# Substitutions in a minibinder against a Sphingomonas RelE/ParE family toxin

The target was a type II toxin-antitoxin system RelE/ParE family toxin from Sphingomonas.

Target sequence: MSAASWTRRAKADLARADDYYRTIDPRHAYRIGQAAIAAARFLADYPYAGSVLGGPSRKWRIKHTDYLLIYRVTDDGVEIVRMRHAHENWRTDP

Starting binder sequence: SLAELIQQFDDLRAQFFSVREMIAEIRAKIAALDAGDEAEIAKLRKDVARLEEVSHGVAEEMSDTLDKITAALNQ

This is the structural model for those sequences.
Amino acid sequence: MSAASWTRRAKADLARADDYYRTIDPRHAYRIGQAAIAAARFLADYPYAGSVLGGPSRKWRIKHTDYLLIYRVTDDGVEIVRMRHAHENWRTDP
Amino acid sequence: SLAELIQQFDDLRAQFFSVREMIAEIRAKIAALDAGDEAEIAKLRKDVARLEEVSHGVAEEMSDTLDKITAALNQ
């Protein structure tokens, strides 16, 4: 079975998005979380569906959100490395 | 903003063509299989159907984004 794993940093990204929206629009926070999980599962089944970002990395825009999954292909699926807002300066993150 | 919409459109376009390329590769695999491979062909056709749905959804988002860009340019 295909697997989607999330790095510690990617889990923190998801938590950050959830925390940001929880008090502003809780339904949107829930939708982003569910959509992110669904997108990761889709990519585990179709690891090359995302467009090449650079080096080993690929990206996939999460449907109906402004968030991207940054991921790499693994032997049994994908590893989600980051979840970034589309307008963030992702190149400056440690 | 207009710059943000243009970036969104570019992201969606890259995503659309990546999915279209995958569909083309799977269809080529189907064409290379013979009648004795019916179970594999059925599985690959199911993959194509799923990816065609995804492709259509991305195209819809592209169209919506393009409409927003057009409206911003005309205002």

All structures and outcomes described here were computed predictions, not experimental measurements.

## D11->E

D11->E, in the binder's first helix, lowered predicted affinity. The aspartate formed a salt bridge with target K59, and the longer glutamate kept that bridge while also resting against the lysine. These contacts did not explain the decline, and the starting design remained the parent sequence.

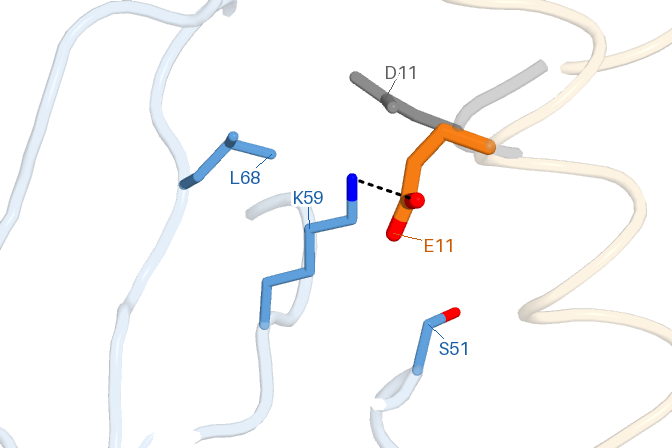
D11->E near target S51, K59 and L68, with the old side chain in gray, the new one in orange and target residues in blue. Only one of the repeated predictions is pictured each time, with dashes for its possible hydrogen bonds; the text follows the consensus of the predictions, so the two can differ.

## V19->I/D47->P

The predicted effect of V19->I/D47->P, one substitution in each helix, was negative. Isoleucine lay against target W60 as valine had, but proline only grazed target Y46, to which D47 had been hydrogen-bonded. Binder S18 also lost its hydrogen bond to the target Y48 backbone, and binder V54 its contact with W60. Proline may have distorted the second helix, although neither substitution was tested alone.

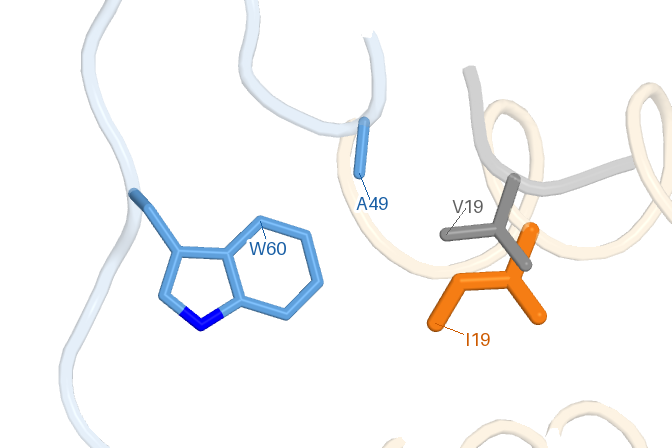
V19->I beside target A49 and W60.

## A35->G

Predicted affinity was essentially unchanged by A35->G, which was not retained. Neither residue at this binder loop position made a lasting contact with the target. Elsewhere, binder E61 gained a contact with target K63, without evident benefit.

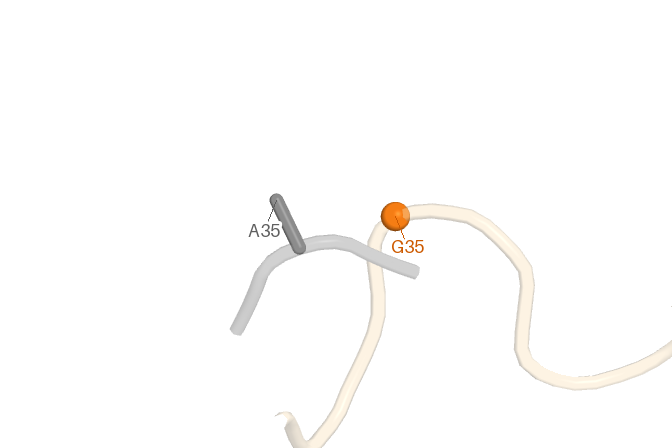
A35->G, with no target residue near enough to be drawn.

## F17->L

F17->L, in the first helix, had a neutral predicted effect and was not kept. Neither side chain engaged the target consistently, which probably explained the tolerance. A salt bridge appeared between binder D11 and target R61 but brought no net gain.

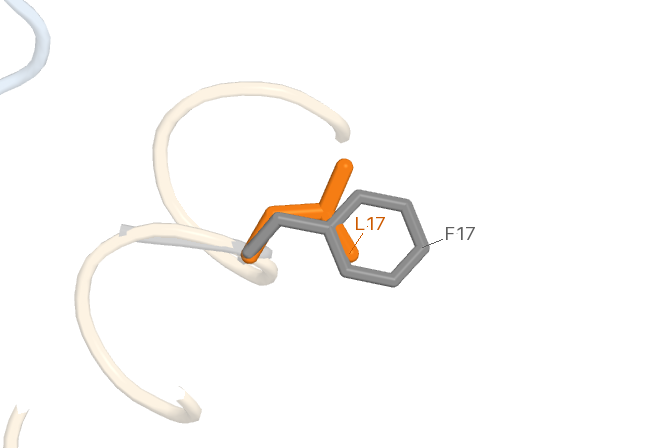
F17->L, with no target residue within drawing range.

## Q15->G

With Q15->G in the first helix, predicted affinity fell. Glutamine had lain against target W60 and R61 and hydrogen-bonded to the R61 backbone, whereas glycine only brushed target A49 and W60. A new contact between binder D11 and target L68 apparently could not offset the missing side chain, and glycine may also have loosened the helix.

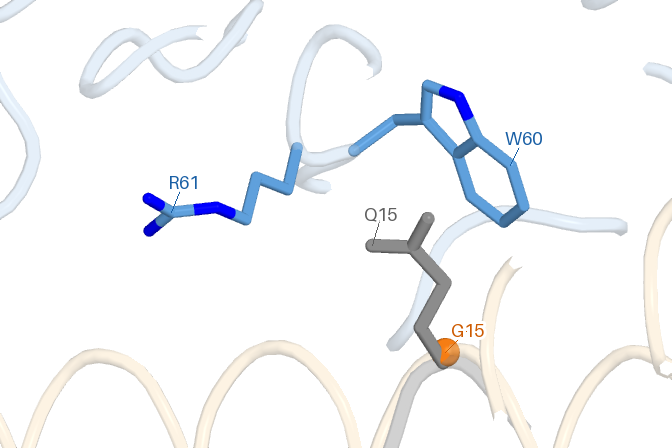
Q15->G next to target W60 and R61.

## E61->R

The charge reversal E61->R, in the second helix, had a negative predicted effect. Glutamate had contacted target H64 and hydrogen-bonded to its backbone; arginine instead lay alongside target K63. Target R61 gained a salt bridge with binder D11 but lost contact with binder L12. The missing hydrogen bond was a likely cause, perhaps compounded by placing a positive charge beside a lysine.

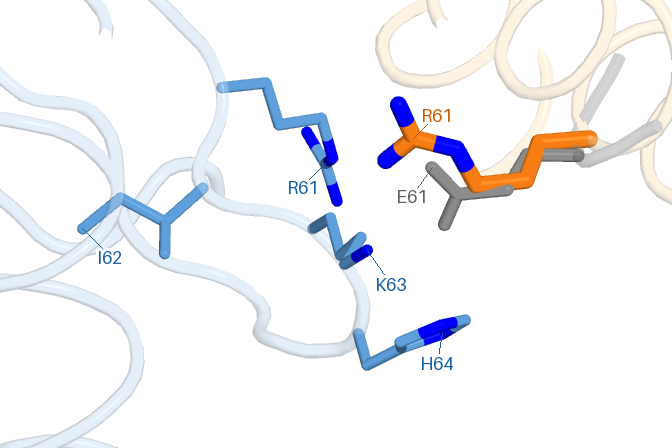
Binder E61->R with target R61, I62, K63 and H64.

## A14->F

Predicted affinity fell in the first-helix mutant A14->F. Alanine scarcely reached target S51, while phenylalanine settled against it. The added contact did not account for the result, though a bulky aromatic ring may be a poor match for this small polar loop residue.

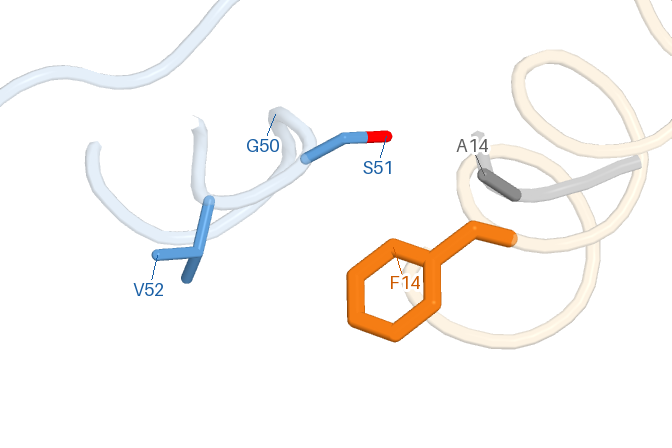
A14->F near target G50, S51 and V52.

## Q15->N/M22->E

Q15->N/M22->E, both in the first helix, raised predicted affinity, and this mutant became the parent sequence. The shorter asparagine kept the contact with target W60 and the hydrogen bond to the target R61 backbone, but no longer pressed against R61. Methionine had covered target Y46, Y48 and A49, whereas glutamate only skimmed Y48.

Binder D11 moved its salt bridge from target K59 to R61 and came to rest against R61 and L68. Binder L12 lost contact with R61, and binder R50 lost its salt bridge to target D45. The smaller amide may have left room for this rearrangement, but the double mutant alone could not assign credit.

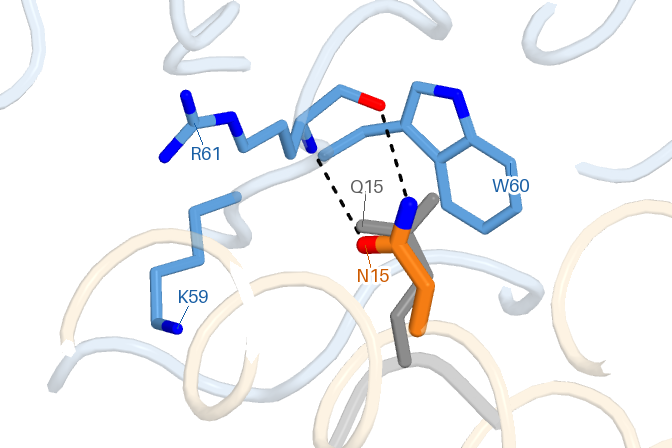
Q15->N among target K59, W60 and R61.

## N15->Q

Predicted affinity fell sharply with the reversion N15->Q, which left binder E22 in place. Glutamine kept the backbone hydrogen bond and again leaned on both target W60 and R61. Binder L12 regained R61, and binder D11 recovered its bridge to target K59 while losing its close fit against R61 and L68. This isolated asparagine as the better residue in this background, possibly through its effect on D11, and N15 was kept.

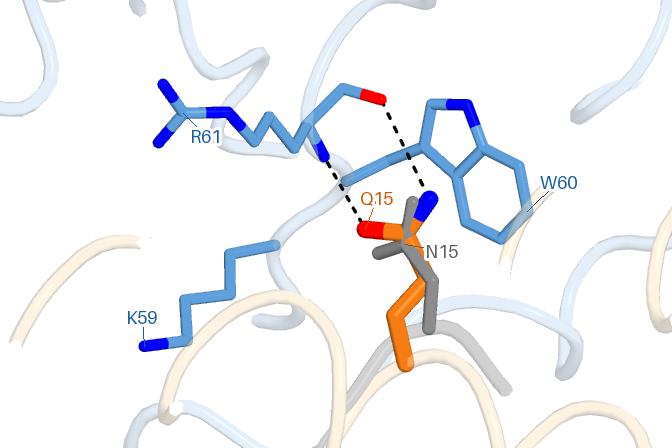
N15->Q beside target K59, W60 and R61.

## E4->R

The predicted effect of E4->R, near the start of the first helix, was positive. Glutamate had rested against target H87, while arginine formed a salt bridge with target D66. A long, positively charged side chain probably suited this acidic loop residue. R4 joined N15 and E22 in the parent sequence.

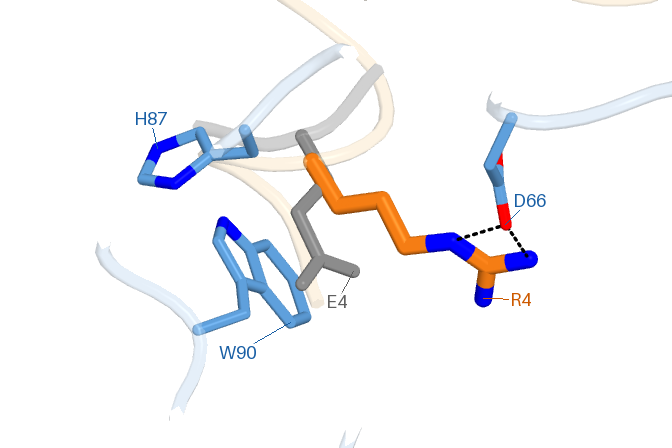
E4->R with target D66, H87 and W90.

## N15->Q in the R4 background

Repeated in the new parent sequence, N15->Q left predicted affinity about level. Here asparagine had contacted target W60 and R61 and hydrogen-bonded to the R61 backbone, but the mutant was modelled in a different pose, where glutamine had no stable target partner. The result therefore did not show that the two amides were interchangeable at the original site. N15 stayed.

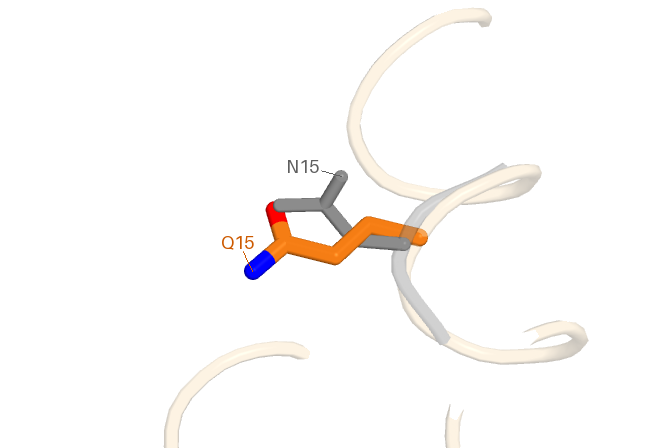
N15->Q, with the old binder superposed on the new pose and no target residue close enough to be drawn.

## E61->Q

E61->Q reduced predicted affinity. Glutamine, similar in size but uncharged, still touched target H64 yet lacked the hydrogen bond to its backbone. This suggested that the carboxylate, a stronger hydrogen-bond acceptor, supplied something that shape alone could not.

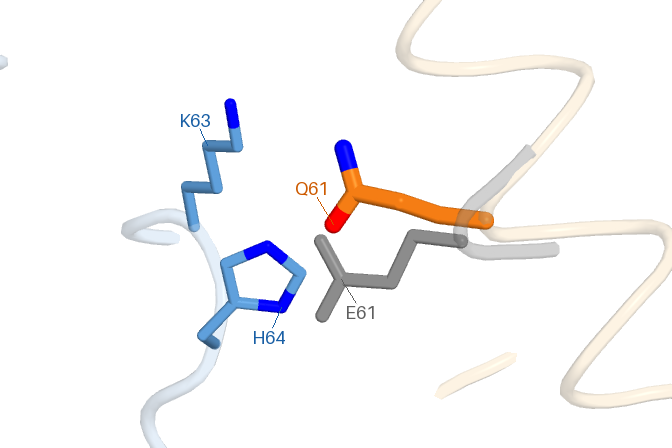
Binder E61->Q near target K63 and H64.

## E22->H/L51->M

E22->H/L51->M, spanning both helices, had a strongly negative predicted effect. In the current parent sequence, E22 lay against target Y48 and hydrogen-bonded to the target A49 backbone; histidine made only a glancing contact with Y48. Methionine retained leucine's contacts with target F42 and Y46, but binder D47 lost its hydrogen bond to Y46. Either substitution, or both, could have been responsible.

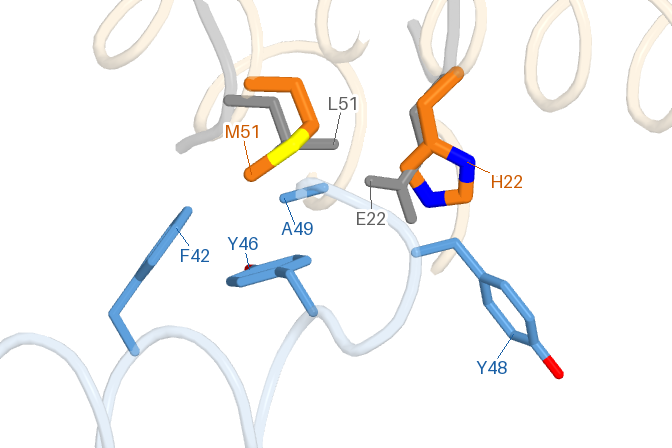
E22->H/L51->M with target F42, Y46, Y48 and A49.

## L51->E

Predicted affinity dropped steeply with L51->E in the second helix. Leucine had nestled against target F42 and Y46, whereas the mutant could not be placed reliably on the target, leaving its contacts unknown. Burying a carboxylate against two aromatic rings would probably be costly.

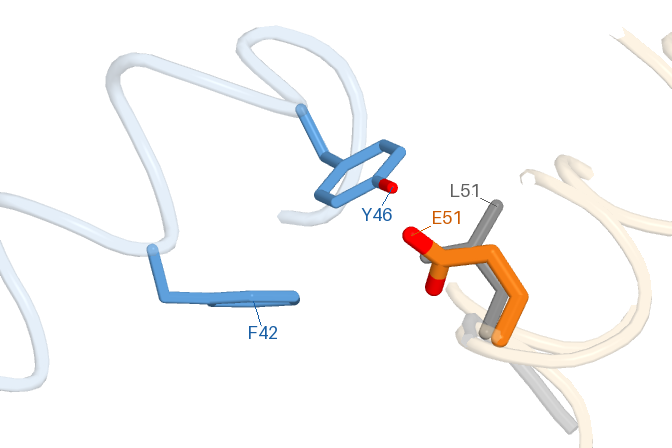
L51->E, superposed on the earlier design's pose, beside target F42 and Y46.

## E22->V

With E22->V, predicted affinity rose, and valine was carried into the parent sequence. It kept the contact with target Y48 but gave up the hydrogen bond to the target A49 backbone, while binder S18 gained one to the Y48 backbone. A compact nonpolar side chain may have suited the tyrosine better and let this target loop sit more favorably against S18.

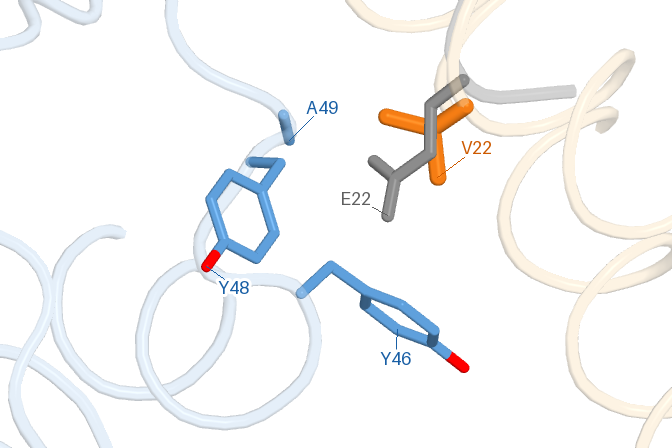
E22->V near target Y46, Y48 and A49.

## V22->P/V54->N

A large fall in predicted affinity followed V22->P/V54->N. Proline, in the first helix, made only marginal contact with target Y48 and A49. Binder S18 lost its hydrogen bonds to the target backbone at Y48 and G50, and binder R4 lost a contact with target H87. In the second helix, asparagine still met target F42 and W60, but placed a polar amide where valine had been. Helix distortion and polar burial were both plausible causes and could not be separated.

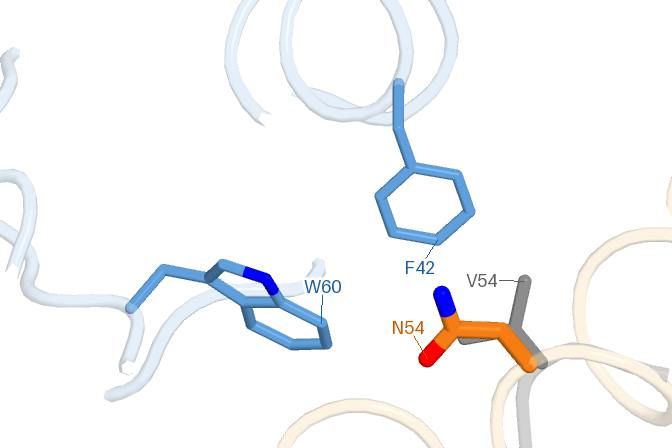
V54->N beside target F42 and W60.

## E61->S

For E61->S, the predicted effect was negative. The short serine contacted target K63, losing both the contact with H64 and the hydrogen bond to its backbone. Arginine, glutamine and serine all lacked that bond, supporting the inference that it made glutamate preferable.

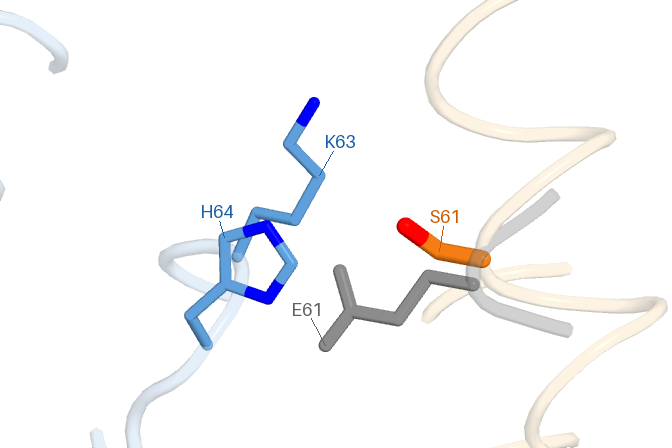
Binder E61->S with target K63 and H64.

## E4->R/Q15->N/M22->V

The best design overall carried E4->R/Q15->N/M22->V. Its predicted affinity was far above that of the starting design, and its interface was modelled with confidence.

Final binder sequence: SLARLIQQFDDLRANFFSVREVIAEIRAKIAALDAGDEAEIAKLRKDVARLEEVSHGVAEEMSDTLDKITAALNQ

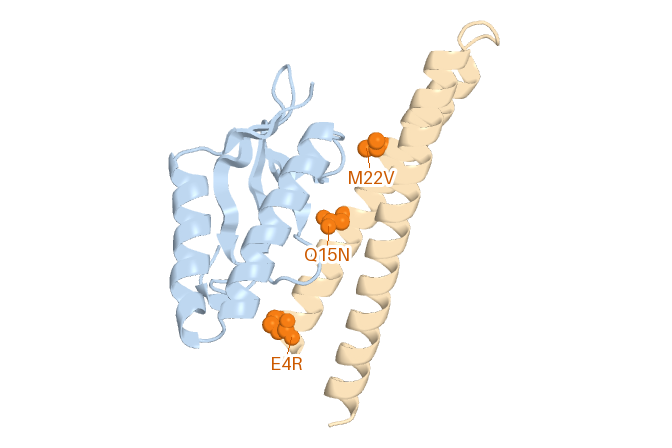
The final complex, with the target in pale blue, the binder in pale orange and the side chains that differ from the start as orange spheres.

Along the binder's first helix, the predictions favored arginine at position 4 to pair with target D66, and aspartate over glutamate at 11, where it bridged target K59 and R61. Binder Q8 and L12 also contacted R61 but were never varied. Asparagine suited position 15, meeting target W60 and the R61 backbone, with binder V19 also against W60. Binder S18, likewise unvaried, hydrogen-bonded to the target backbone from Y48 to G50, and valine was preferred to glutamate at 22.

On the second helix, the favored design kept nonpolar L51 and V54 against the aromatic patch of target F42, Y46 and W60. Around them, binder D47 hydrogen-bonded to Y46, binder R50 paired with target D45, and binder E61 hydrogen-bonded to the target H64 backbone.

The predictions argued against glutamate at binder position 51, glycine at 15, a bulky ring at 14 and every tested replacement of E61. Helical prolines and a polar residue at 54 also appeared unfavorable, though that evidence came only from double mutants.